Mutating a minibinder against a Peptoclostridium LexA repressor DNA-binding domain-containing protein

The target is a LexA repressor DNA-binding domain-containing protein from Peptoclostridium.

Target sequence, possibly a single domain: MYGRSCEEYCSETLRSDMIVFIRECQSMGYCPSRKEIGAKVGRAPSVVNKHLHRMANDGVLELKGVRRIEFL

Starting binder: MRLFDAEVGPDGELLAVPLDPDDPDYGRVIELPVRLPAPLPPNGNYYLMAAIDEDGNPLVAIGNVDDDDEPEFRPAA

Folding the sequences together gives this model.
Amino acid sequence: MYGRSCEEYCSETLRSDMIVFIRECQSMGYCPSRKEIGAKVGRAPSVVNKHLHRMANDGVLELKGVRRIEFL
Amino acid sequence: MRLFDAEVGPDGELLAVPLDPDDPDYGRVIELPVRLPAPLPPNGNYYLMAAIDEDGNPLVAIGNVDDDDEPEFRPAA
């Protein structure tokens, strides 16, 4: 506990959980929807969408086409 | 309420992609005949969402990727 807030720590865990789930789906040839990602990580689809855009802005992934997610 | 990820197309149209696999347009890009409720942020740290409420009215939200809060949906007219 090095002074980080609970919300900040939960956001880092959320990103990690989303990445793990998306990569698992992609290894099976499946592109998960925002709603499906949300069901896995316990968040609304709009929250998932925000974090995907945040990750894209941070250079972690690209959002391509209709629903394609490409990790960089 | 139907939720969409959205972006401005090359000709200025608002393009929307459904978030819910049960949406009748899932897997498609649809064009919404709507206007943005506010100017886009100049630095590119934004994202767009669209919605169609239970009465069929289109809504748009402009979010900042750095904000912890979700953006407010506003009527698109």

None of these binders was made or tested, so all structures and binding effects are predictions.

With V65I in place, the binder is predicted to underperform the starting design, which remains the baseline. The binder's Val65 sits in a loop against the target's helical His53, Arg54 and Asn57, with a backbone hydrogen bond to Arg54. The isoleucine variant cannot be placed reliably on the target, so it is only a guess that this spot lacks room for an extra carbon.

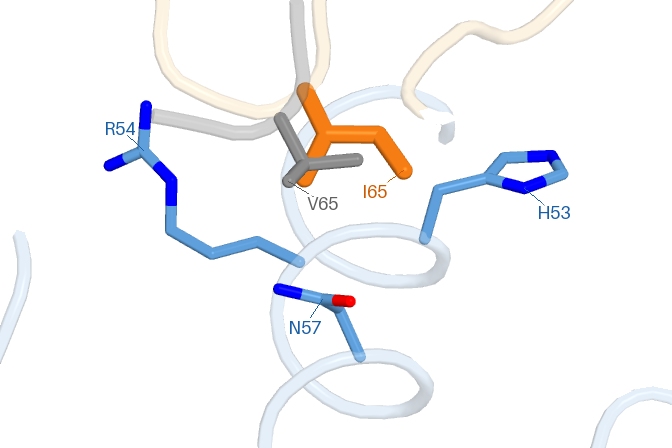
V65I near target His53, Arg54 and Asn57, with the old side chain gray, the new one orange and target residues blue. Dashes in these pictures mark polar contacts in a single prediction; a bond that most other predictions lack is treated as absent in the text.

Predicted binding under P21E is greatly improved. The binder's loop proline rests against target Ser33 and Lys35, whereas glutamate hydrogen bonds to Ser33 and lies against Glu36. Nearby, binder Leu19 gains a backbone-to-backbone hydrogen bond with target Arg34, and binder Asp22 a salt bridge with Lys35. I suspect that removing the rigid proline lets the loop settle, with the new bonds outweighing repulsion from Glu36. This variant becomes the baseline.

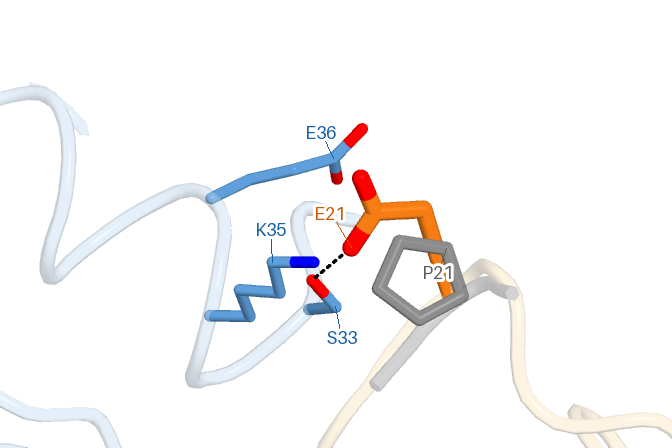
P21E with target Ser33, Lys35 and Glu36.

The way I read the prediction, D20E with E70W is a large loss for binding. In the baseline's loops, Asp20 forms a salt bridge with target Lys35, while Glu70 hydrogen bonds to target Ser46 and touches Val47. The variant yields no trustworthy complex. Either the longer acid or the bulky indole could be responsible, and neither is kept.

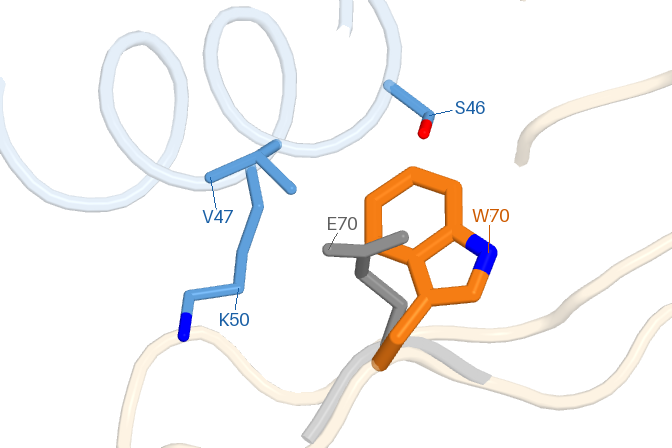
E70W with target Ser46, Val47 and Lys50.

If the binder carries D66L, it is expected to bind about as strongly as the baseline. Its loop residue Asp66 only grazes target Arg54, and leucine does little more, brushing Arg54 and Asn57. Binder Val65 also loses its packing against Arg54. A hydrophobic side chain probably has little to bury this far out, and Asp66 stays.

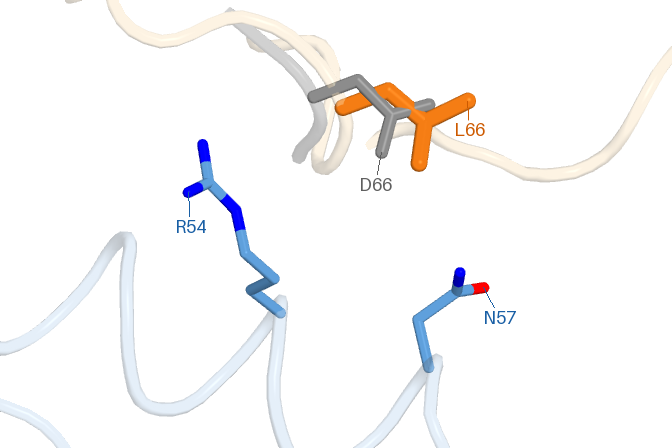
D66L beside target Arg54 and Asn57.

D20L is predicted to be highly detrimental relative to the baseline. Leucine still lies against target Lys35 and reaches Pro45, but cannot form the aspartate's salt bridge. Next door, binder Leu19 loses its backbone hydrogen bonds with target Arg34 and Lys35, along with its Pro45 contact. New contacts from binder Glu21 to Lys35 and binder Asp68 to target Arg54 do not compensate. Asp20, which is retained, seems to help hold this loop in register.

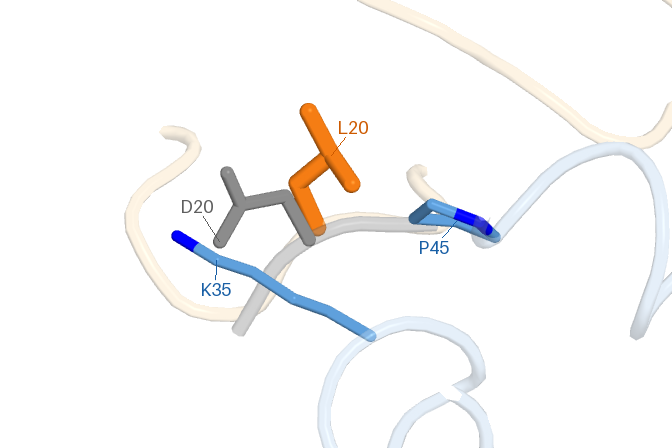
D20L with target Lys35 and Pro45.

D20P on this target: probable severe impairment, by the prediction. Proline removes the charge that pairs with target Lys35 and restricts the binder's loop backbone. Both could matter, but there is no dependable bound structure to inspect. The baseline stands.

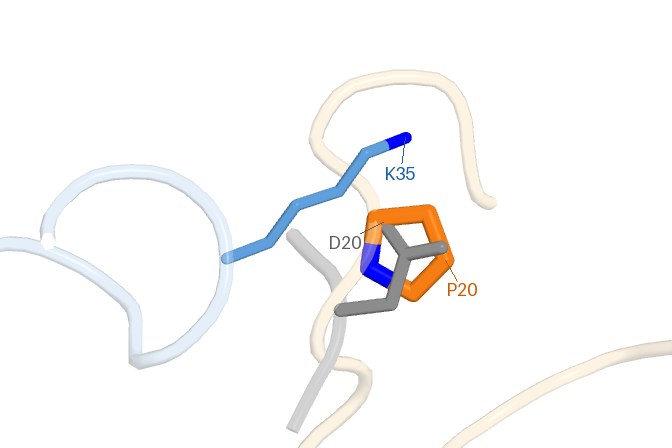
D20P next to target Lys35.

With N45S in place, the binder roughly matches the baseline in predicted binding. Its loop residue Asn45 hydrogen bonds to target Asn57, which the shorter serine hardly reaches. That bond appears to be worth little, as is common where water can substitute for a partner. The mutation is not carried forward.

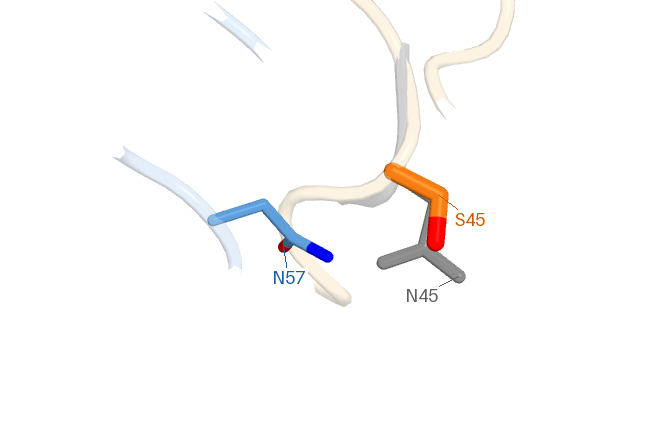
N45S beside target Asn57.

Modelled binding under M49W plus D69E is badly impaired. Binder Met49 extends from the fourth strand to target Ser46, while binder Asp69, in a loop, only skims target Lys50. How the variant would dock is uncertain. I suspect the rigid tryptophan fits poorly where flexible methionine sat, but the pair cannot be separated, and both are dropped.

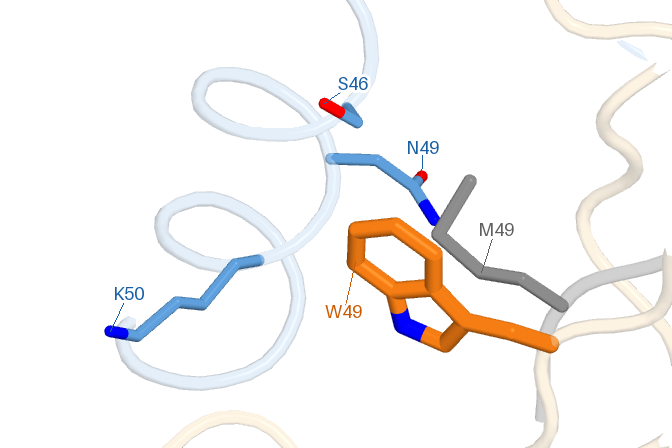
M49W with target Ser46, Asn49 and Lys50.

As I see it, D22W with V65Q is a heavy predicted loss. One mutation removes the binder loop acid that pairs with target Lys35. The other puts a longer, polar side chain where valine nestles against target His53, Arg54 and Asn57. No convincing arrangement emerges to show which matters more, and the baseline is unchanged.

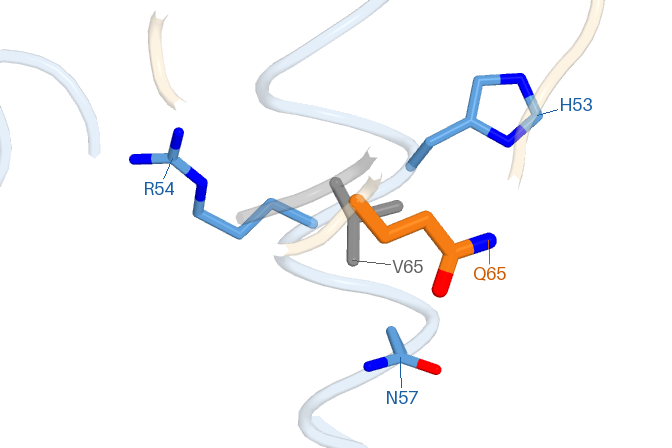
V65Q, with the variant laid onto the earlier design's pose, near target His53, Arg54 and Asn57.

If the binder takes V17F and Y47W together, it is expected to bind more strongly. Both strand positions keep their partners: target Val66 for residue 17, and target Lys50 and His53 for residue 47. Binder Met49 now also reaches target Asn49 and Lys50. Against that, binder Asp22 loses its salt bridge, binder Glu70 lets go of target Ser46, and binder Asp66 approaches the like-charged target Asp58. The broader indole may cover the lysine and histidine better, though neither mutation can be credited alone. Both enter the baseline.

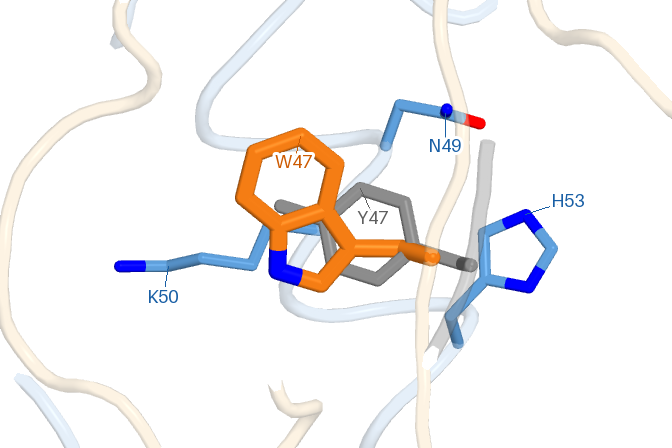
Y47W with target Asn49, Lys50 and His53.

M49F with D66A is computed to be very detrimental relative to that baseline. Binder Met49 lies across target Ser46, Asn49 and Lys50, and phenylalanine trades Ser46 for His53. Alanine removes the charge near target Asp58 and scarcely meets Arg54. Meanwhile, binder Val65 loses its packing against Arg54, and binder Asp67 its backbone hydrogen bond to Lys50. Perhaps the ring displaces that loop, or the alanine reshapes it. Neither is kept.

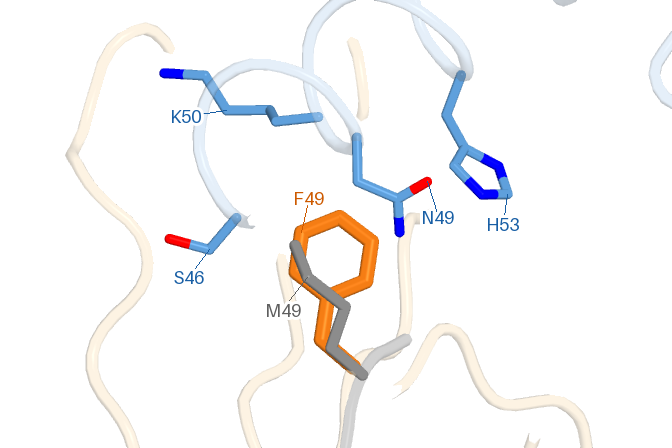
M49F among target Ser46, Asn49, Lys50 and His53.

F17S on this target: probable improvement in modelled binding. Serine, on the binder's second strand, still contacts target Val66. The gains appear at binder Tyr26, which now lies against Val66, hydrogen bonds to its backbone, and makes a backbone hydrogen bond to target Arg67. Binder Asp5 gives up its salt bridge with target Arg34 and its packing against His53, and binder Met49 leaves target Lys50. My inference is that the small side chain gives Tyr26 room to settle. This is the new baseline.

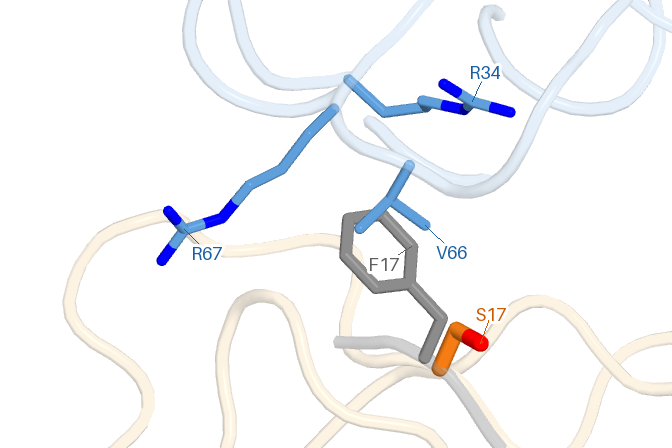
F17S with target Arg34, Val66 and Arg67.

With D66F and D68T in place, the binder is predicted to underperform the baseline. These loop mutations remove acids near the target's Asp58 and Glu7, but also sacrifice the salt bridge from binder Asp68 to target Arg54. Both replacements make only glancing contact, and binder Asp67 loses its backbone hydrogen bond to target Lys50. The lost bonds plausibly outweigh the relief from repulsion, and both aspartates stay.

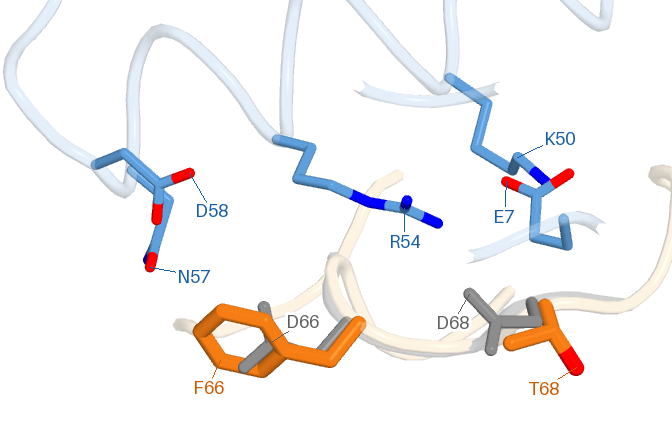
D66F and D68T with target Glu7, Lys50, Arg54, Asn57 and Asp58.

Computed binding under D5L plus F73T is severely impaired. Asp5, on the binder's first strand, hydrogen bonds to target Asn49 and His53, which a leucine side chain cannot do. Binder Phe73 rests on target Ser46 from a loop, and threonine offers much less surface. The variant's binding geometry is unresolved, and either change could be at fault. Both are discarded.

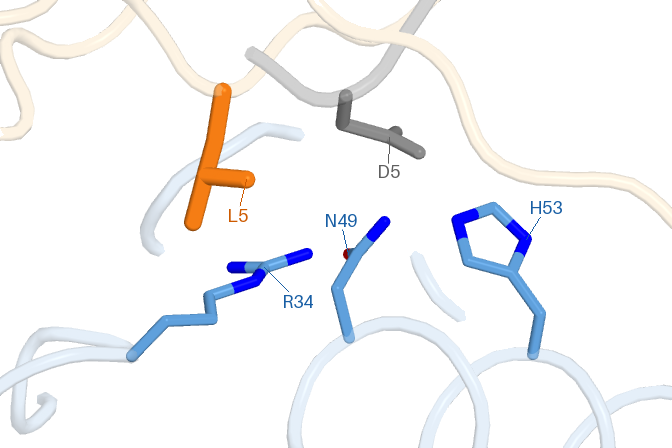
D5L with target Arg34, Asn49 and His53.

To my eye, L19V is a loss for predicted binding. The binder's loop leucine fits against target Arg34, Pro45 and Asn49, while its backbone bonds to those of Arg34 and Lys35. Valine keeps only the Arg34 packing and the Lys35 bond. Binder Tyr26 also loses its hold on target Val66 and its bond to Arg67, although binder Asp5 regains the Arg34 salt bridge. Valine is probably too short to span the site, and Leu19 stays.

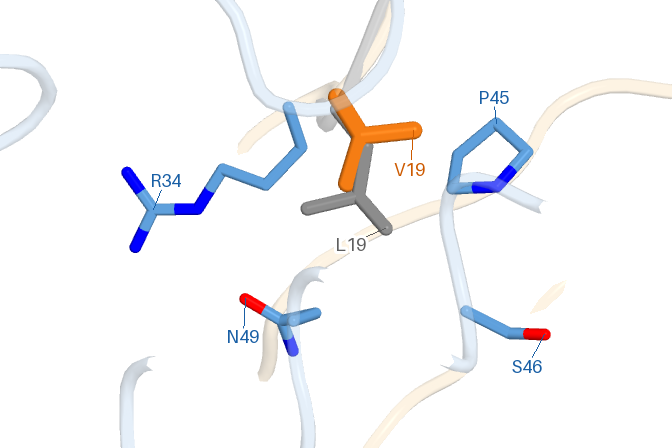
L19V among target Arg34, Pro45, Ser46 and Asn49.

If the binder carries E70D, it is expected to bind about as strongly as before. Its loop glutamate is by now only marginally in contact with target Val47. Aspartate sits more fully against that residue, and binder Met49 recovers its contact with target Lys50. The contacts do not explain why these additions bring no benefit. The baseline keeps Glu70.

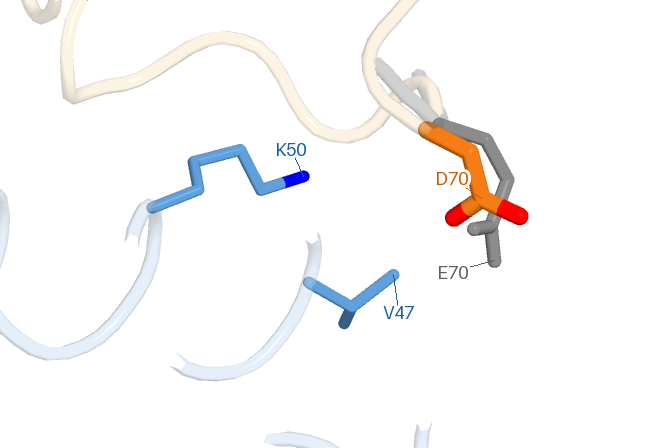
E70D beside target Val47 and Lys50.

The best design overall carries F17S (valine at the start), P21E and Y47W. It is predicted to bind far better than the starting binder, and its interface is modelled with confidence.

Best binder: MRLFDAEVGPDGELLASPLDEDDPDYGRVIELPVRLPAPLPPNGNYWLMAAIDEDGNPLVAIGNVDDDDEPEFRPAA

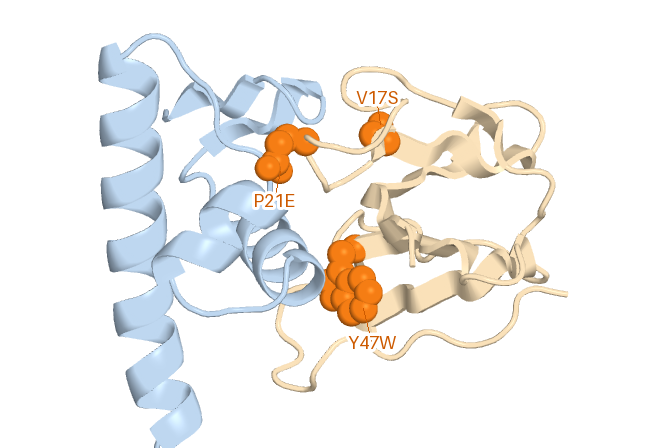
The whole final complex, with the target pale blue, the binder pale orange and side chains that differ from the start as orange spheres.

So what does this target want? Along its stretch from Ser33 to Glu36, the predictions favor a binder loop that pairs backbone to backbone. They favor the reach of leucine at binder position 19, aspartate at 20 for target Lys35, and glutamate over proline at 21, where it can hydrogen bond to target Ser33. By the target's Val66 and Arg67, they prefer a small serine to phenylalanine at binder position 17, with binder Tyr26 supplying packing and hydrogen bonds.

Along the target's helical face from Ser46 to Asn57, the favored binder offers a hydrogen-bonding Asp5, aromatic Trp47 and Phe73, flexible Met49, compact Val65, and Asp68 for a salt bridge to target Arg54. Of these, only position 65 was changed alone, so the other preferences are tentative.

The predictions argue against leucine or proline at binder position 20, shortening Leu19, enlarging Val65 and, less certainly, putting an aromatic ring at 49. Single changes at binder positions 45, 66 and 70 make little difference. I would also avoid removing an acid just because it lies near a like charge: the best design tolerates such neighbors at Glu21, Asp66 and Asp68, apparently because the surrounding bonds are worth more.